The starting design was a 64-residue minibinder directed at a type III secretion system chaperone from Thalassomonas. Nothing here was tested at the bench: every structure and every effect on binding was a computer prediction.

Target sequence: MTEHTTHLQAWLNEMGRQQGTNFTLDEQGRCFIKANDETSLCLFGIAGSDHFYINVELIEVPVTAAENLFKCALSLNLFQQETRGATIAFDDQANMLMLCYSGSYESNSFQDFSNVLNNMIDLTASLKPQLQESLSDHAQGSAPLQETAPFMHEGGLRL

Starting design: MRQNTYTKEEKEELKKIVEQAKAGDEEAKEFLYREFRMRFRQYYKNGKIEPEEFFALVYDYLSQ

Computed backbone of the complex, before any changes:
Amino acid sequence: MTEHTTHLQAWLNEMGRQQGTNFTLDEQGRCFIKANDETSLCLFGIAGSDHFYINVELIEVPVTAAENLFKCALSLNLFQQETRGATIAFDDQANMLMLCYSGSYESNSFQDFSNVLNNMIDLTASLKPQLQESLSDHAQGSAPLQETAPFMHEGGLRL
Amino acid sequence: MRQNTYTKEEKEELKKIVEQAKAGDEEAKEFLYREFRMRFRQYYKNGKIEPEEFFALVYDYLSQ
Repeated sequence: MTEHTTHLQAWLNEMGRQQGTNFTLDEQGRCFIKANDETSLCLFGIAGSDHFYINVELIEVPVTAAENLFKCALSLNLFQQETRGATIAFDDQANMLMLCYSGSYESNSFQDFSNVLNNMIDLTASLKPQLQESLSDHAQGSAPLQETAPFMHEGGLRL
Repeated sequence: MRQNTYTKEEKEELKKIVEQAKAGDEEAKEFLYREFRMRFRQYYKNGKIEPEEFFALVYDYLSQ
């Protein structure tokens, strides 16, 4: 284990103590975490890098309508810069949109690391519905009028 | 929050799920893909992985 992955492991040890569980880097410097029932992420260090990395799963990219999803993700990056340096990115190997952050061990305390991690988990809960909605909006063809439409809306049914 | 790792007992149960997936159980396949996708991302090509390769990777991991 390199000096930098030892630093990340020490942070994971402290996080584990605070939460009553254990977090251990594997042989590749990775720690896979289920933050809750809906949020999975990977914390990792890279040999020779003085940065730690956090990747949180957002949404699998569908076979169709991926263009609308990517446009939505790019727009959210522009207007969601309150992520403290986190970015929505595409992992083409896993076919996933991911929320990604990197930070320097020297510039971040354990509290900074913990705050970033928690902020990313919270942000994921906000981002996922917006990304999922972009797929539904694409799948819904626009109808000009609904006052007499054969499909129902809330006044007499469904829309 | 908890680390996504497995006890010896959990690994044995997951091996049974691998066998169910190899036998064609679609729910078992979907569970394994979601559970291990990030861990084995380097083996995907163009967002896809051959099912037999994926099951072998999972089984080998669970056997360590």

The binder's first four residues lay along a target strand, with R2 and N4 hydrogen bonded, backbone to backbone, to target K34 and F32. From the binder's second helix, M38 rested on the target's sheet, while E35, R37 and R41 formed salt bridges with target K34, E60 and D91. The following loop reached target D92 and Q93. Each candidate was built on, and compared with, the best design so far, the incumbent.

## Position 39

The first substitution was R to W at position 39, in the second helix. The arginine had leaned on target F32 and made a backbone hydrogen bond with target R30. The candidate ranked far lower. It had no reliable pose, so we could only suspect that the bulky ring fitted poorly.

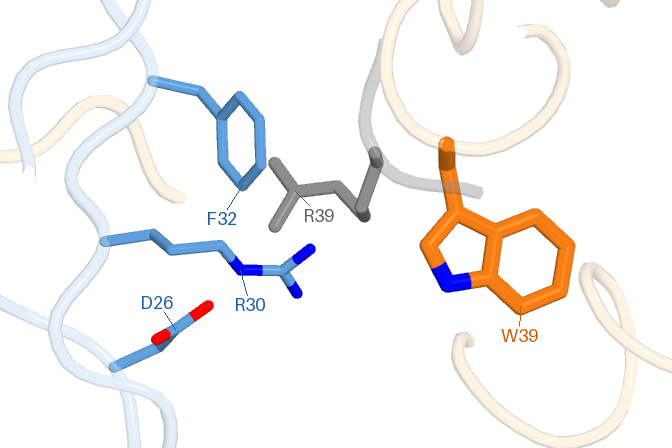
R to W at position 39, overlaid on the earlier pose near target D26, R30 and F32, with the old side chain gray, the new orange and the target blue. The close-ups each come from a single predicted structure, whose polar contacts are dashed; the discussion ignores those that don't recur across predictions.

## Positions 34, 38 and 51

Next came R to K at position 34, M to L at 38 and P to E at 51. Of these, only M38 had steady contacts, with target F32, S40, L41, C42 and E57.

The modelled interface improved, and all three were carried forward. L38 kept the same neighbours, binder R37 gained a salt bridge to target E57, and K34 and E51 made no lasting contact. Branched leucine may have filled the site with less flexibility to lose, but no substitution could be credited alone.

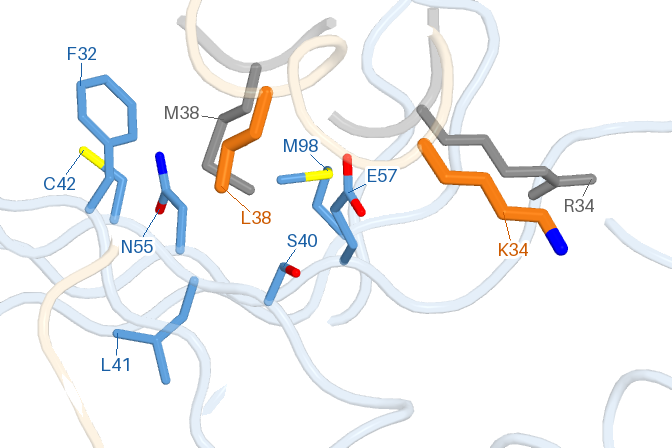
M to L at position 38 and R to K at 34, with target F32, S40, C42 and E57.

## Position 39 with tyrosine

R to Y at position 39 replaced an arginine that now touched only target F32. The result was a large predicted loss. Tyrosine kept that contact and made a backbone hydrogen bond with target R30, but binder L38 came away from target S40, L41 and C42. The ring may have disturbed its neighbour's seating.

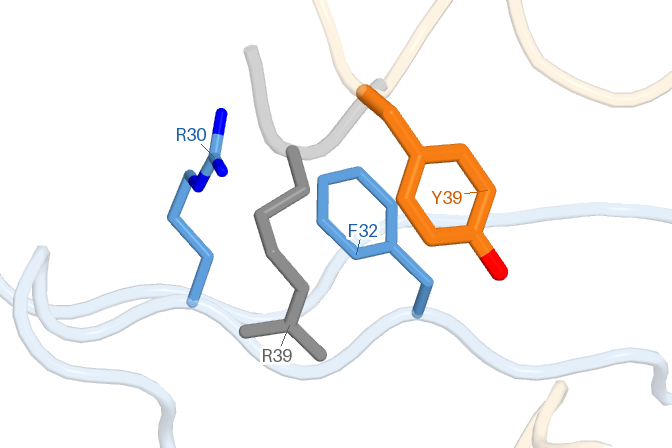
R to Y at position 39, with target R30 and F32.

## Position 44

In the loop after the second helix, the substitution was Y to F at position 44. The tyrosine had lain against target Q93 and A94, with a backbone hydrogen bond to Q93.

The modelled interaction got stronger, making this the incumbent. F44 only grazed target Q93, A94 and P150, but binder K29 now reached target F151, and binder Y33 hydrogen bonded to target E60. Removing the hydroxyl perhaps let the surroundings settle differently.

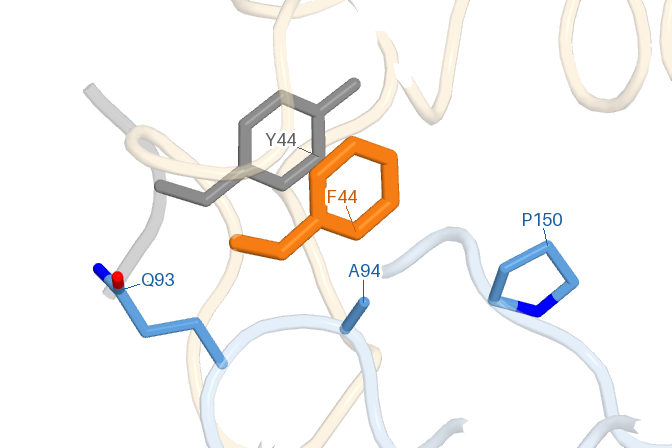
Y to F at position 44, with target Q93, A94 and P150.

## Positions 29 and 52

This candidate combined K to R at position 29 with E to Q at 52. The old residues had rested on F151 and H153, respectively, in the target's tail. The ranking hardly moved, and the incumbent stayed. R29 merely brushed F151 and Q52 lost its contact, suggesting that these contacts counted for little.

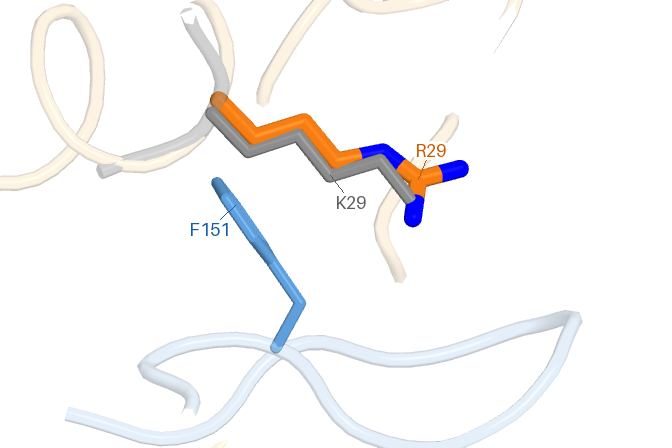
K to R at position 29, with target F151.

## Positions 39, 44 and 45

Here the substitutions were R to Y at position 39, F to T at 44 and K to H at 45. R39 had sat on target F32, while the two loop residues had skimmed target Q93. The candidate ranked far lower, with no dependable pose to inspect. Tyrosine at 39 had already been costly alone and might have been enough to explain this.

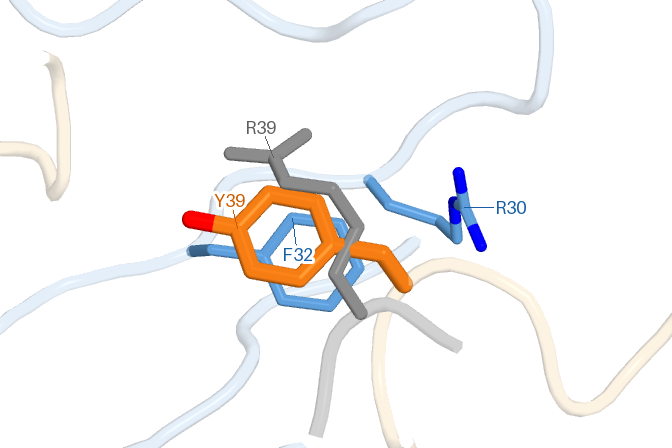
R to Y at position 39, with target R30 and F32.

## Positions 44 and 47

F to L at position 44 came with G to F at 47. F44 had touched the target only lightly, while G47 had shared a backbone hydrogen bond with target Q93.

The pair was expected to hurt. L44 settled on target A94, but F47 had no steady contact. Glycine allows backbone shapes that other residues resist, which the loop may have needed, although the two effects could not be separated.

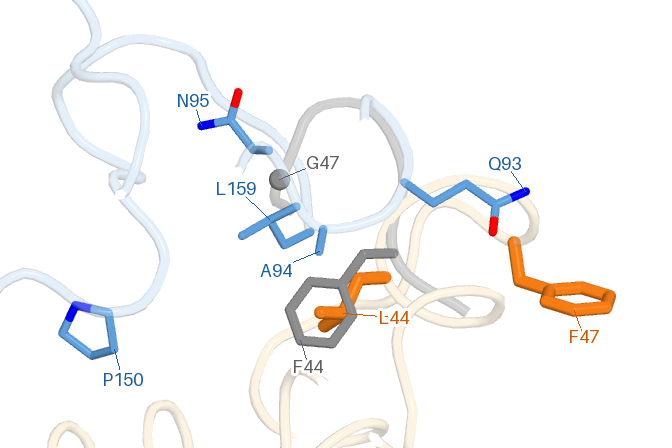
F to L at position 44 and G to F at 47, with target Q93, A94, N95 and P150.

## Positions 35, 39 and 52

We then had E to R at position 35, R to H at 39 and E to S at 52. The old residues had, respectively, formed a salt bridge with target K34, leaned on target F32 and touched target H153.

The modelled interface deteriorated sharply. R35 put a positive charge beside K34, and S52 lost contact. H39 kept F32, but binder L38 left target S40, as it had with tyrosine. Charge repulsion and another ring at 39 were both plausible causes.

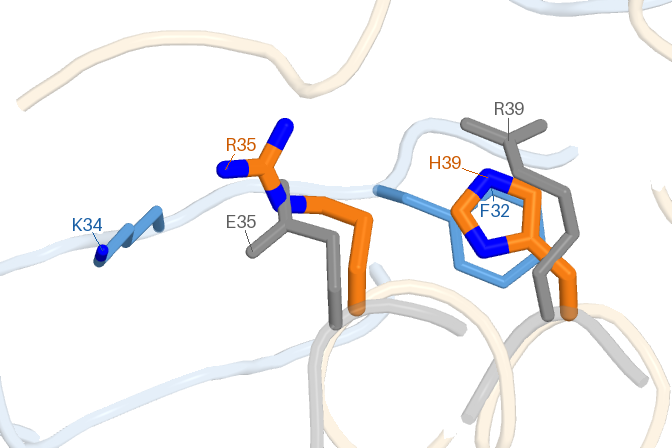
R to H at position 39 and E to R at 35, with target F32 and K34.

## Positions 38 and 51

L to M at position 38 was paired with E to D at 51, in the third helix. L38 had occupied its site on the target's sheet, and E51 had by now come to rest on target F151, with a backbone hydrogen bond to target M152.

The predicted loss was large. M38 missed target S40, D51 made no steady contact, and binder Y33 lost target E60. This fitted a preference for leucine at 38, though the shorter acid at 51 could also have been responsible.

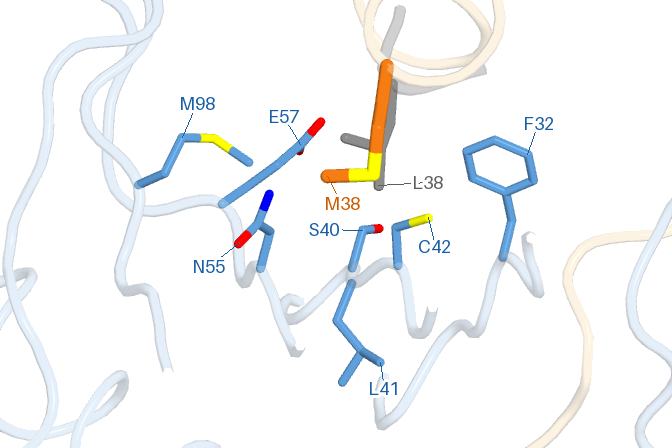
L to M at position 38, with target F32, S40, L41, C42 and E57.

## Position 3

Q to M at position 3 replaced a glutamine that lay against target F23, T24 and C31 and hydrogen bonded to the T24 backbone. The modelled interaction was essentially unchanged, so the glutamine stayed. Methionine kept the packing without the hydrogen bond, suggesting that this bond was dispensable.

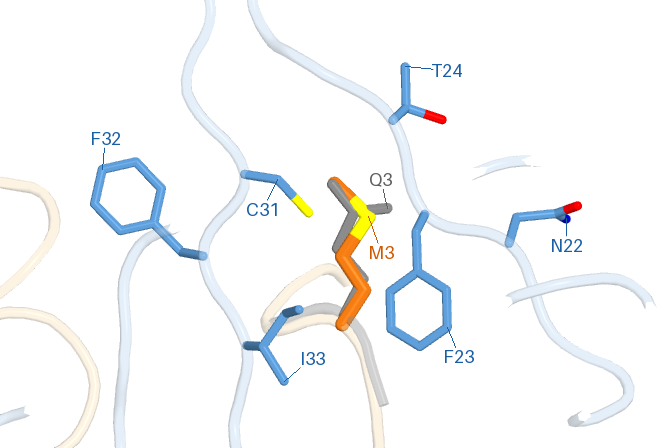
Q to M at position 3, with target F23, T24 and C31.

## Positions 3, 44 and 48

This candidate carried Q to E at position 3, F to T at 44 and K to A at 48. Q3 had sat by target F23, T24 and C31, and F44 had grazed the target. K48 had touched target P150 and M152 and hydrogen bonded to the backbone of target A149.

It ranked lower. E3 preserved the glutamine's contacts and T44 bonded to the target Q93 backbone, but A48 lost contact and binder E30 came near the like charge of target E60. The smaller side chains may have supported the interface less well, though none was tested alone.

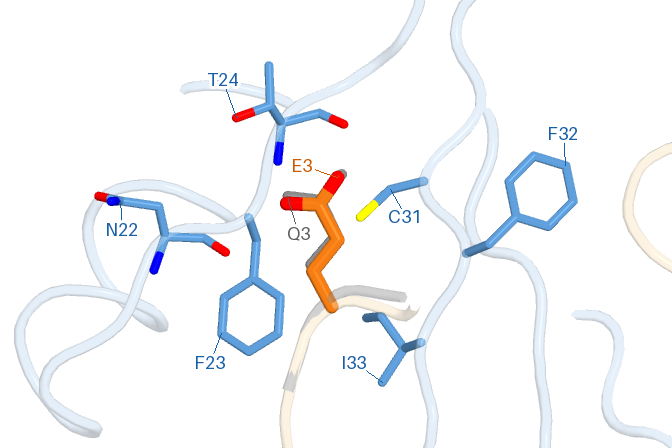
Q to E at position 3, with target F23, T24 and C31.

## Position 50

E to D at position 50 shortened a loop residue that had touched target M152 and hydrogen bonded to the backbone of target H153. The modelled interaction got weaker. D50 held neither contact, and binder Y33 lost target E60. Since the H153 bond had vanished before without cost, the wider rearrangement seemed the likelier cause.

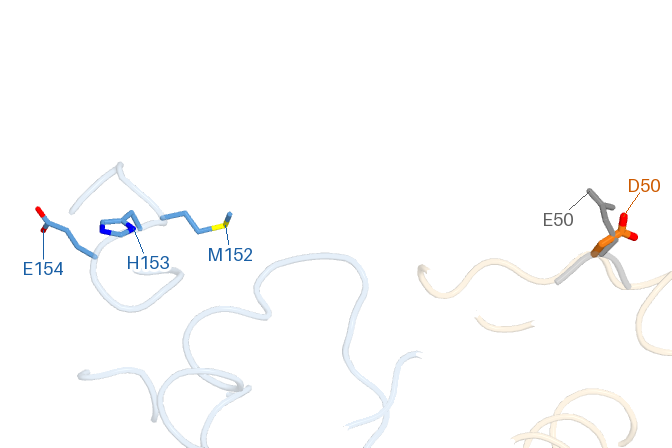
E to D at position 50, with target M152, H153 and E154.

## Position 2

R to D at position 2 reversed the charge of a residue whose backbone paired with target K34. There was neither a predicted gain nor a loss, and the incumbent remained. D2 kept the same hydrogen bond, so the backbone probably mattered more than the side chain here.

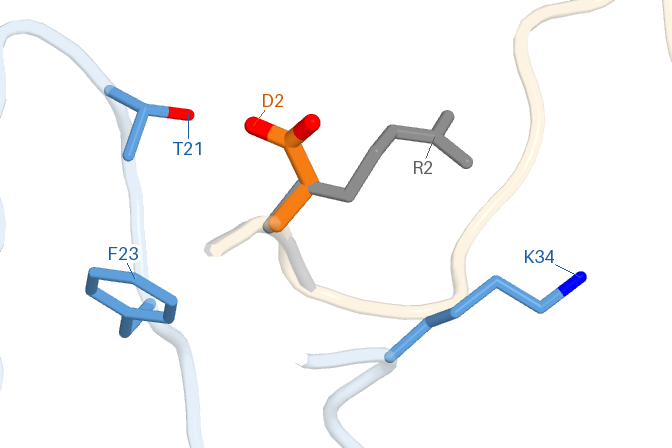
R to D at position 2, with target T21, F23 and K34.

## Positions 4 and 50

N to M at position 4 arrived with E to W at 50. N4 had packed against target F32 and paired with its backbone, while E50 had contacted target M152 and H153.

The candidate ranked higher and became the incumbent. M4 kept the backbone bond and spread across target F32, I33 and K34, whereas W50 found no steady partner. Binder E35 lost its salt bridge, and binder R39 came close to the like charge of target R30. Broader nonpolar packing at 4 was a plausible reason for the gain, but it was not isolated.

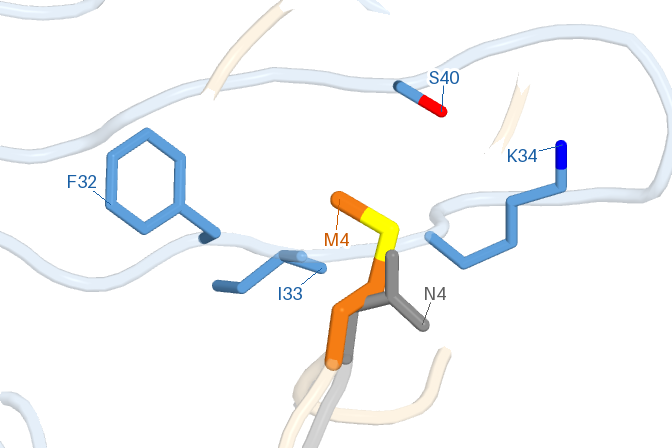
N to M at position 4, with target F32, I33, K34 and S40.

## Position 39 with tryptophan

R to W at position 39 was tried on the new incumbent, where the arginine lay on target F32 and near target R30. It was expected to hurt badly. W39 still touched F32, the like-charge pairing was gone, and binder E35 regained its salt bridge. These contacts did not explain the loss, though it matched the other rings tried here.

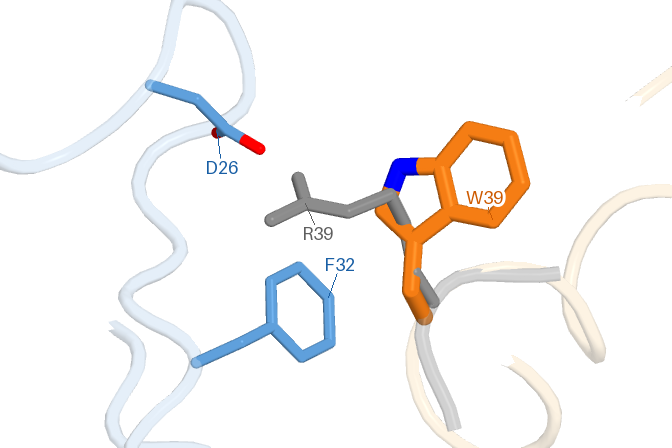
R to W at position 39, with target D26 and F32.

## Position 4

M to D at position 4 replaced the methionine covering target F32, I33 and K34. The modelled interaction got much weaker. D4 kept the backbone bond and gained a salt bridge to K34, but lost I33. That bridge apparently could not repay the lost nonpolar packing and the cost of drawing a charge out of water.

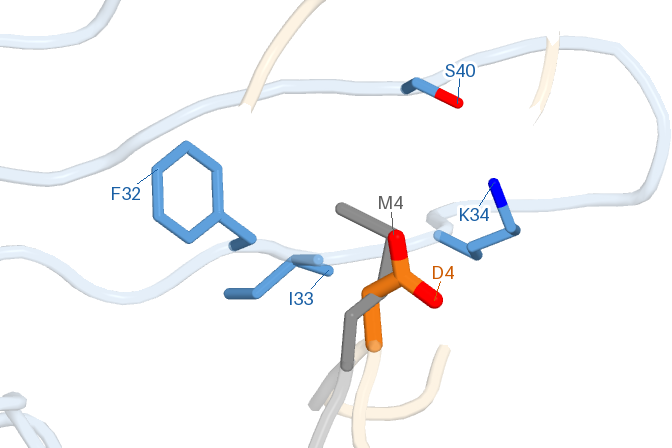
M to D at position 4, with target F32, I33, K34 and S40.

## What the target wanted

The best design overall carried M4, K34, L38, F44, W50 and E51. It ranked far higher than the start and had a confidently predicted interface.

Final design: MRQMTYTKEEKEELKKIVEQAKAGDEEAKEFLYKEFRLRFRQYFKNGKIWEEEFFALVYDYLSQ

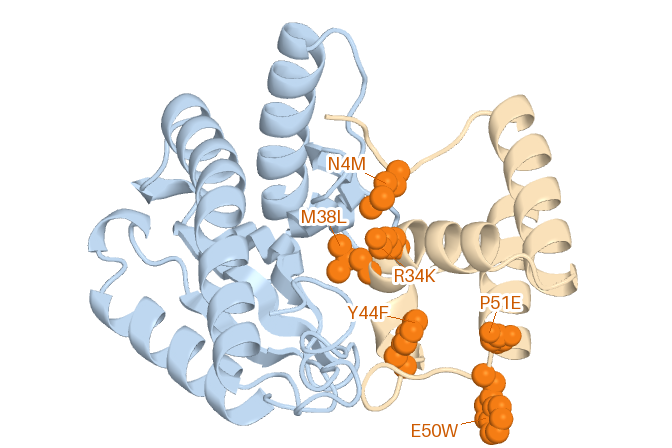
The final complex, target pale blue and binder pale orange, with side chains that differ from the start as orange spheres.

The predictions favored an interface built around target F32 and its sheet. Binder positions 2 and 4 supplied backbone pairing, with nonpolar methionine much preferred to aspartate at 4. Position 2 tolerated a charge reversal, and position 3 accepted glutamine or methionine. Leucine at 38 and flexible arginine at 39 completed the patch, although leucine was never tested alone.

Around it, binder R37 paired with target E57 and E60, and binder R41 with target D91. Neither was varied, but both suited those acidic partners. In the binder's loop, the predictions favored phenylalanine over tyrosine at 44 and, less certainly, keeping glycine at 47. Contacts with the target's tail came and went, making them a doubtful foundation.

The clearest things to avoid were an aromatic ring at binder position 39 and aspartate at 4. Aspartate at 50 was also predicted to hurt, and a positive charge at 35, facing target K34, remained suspect.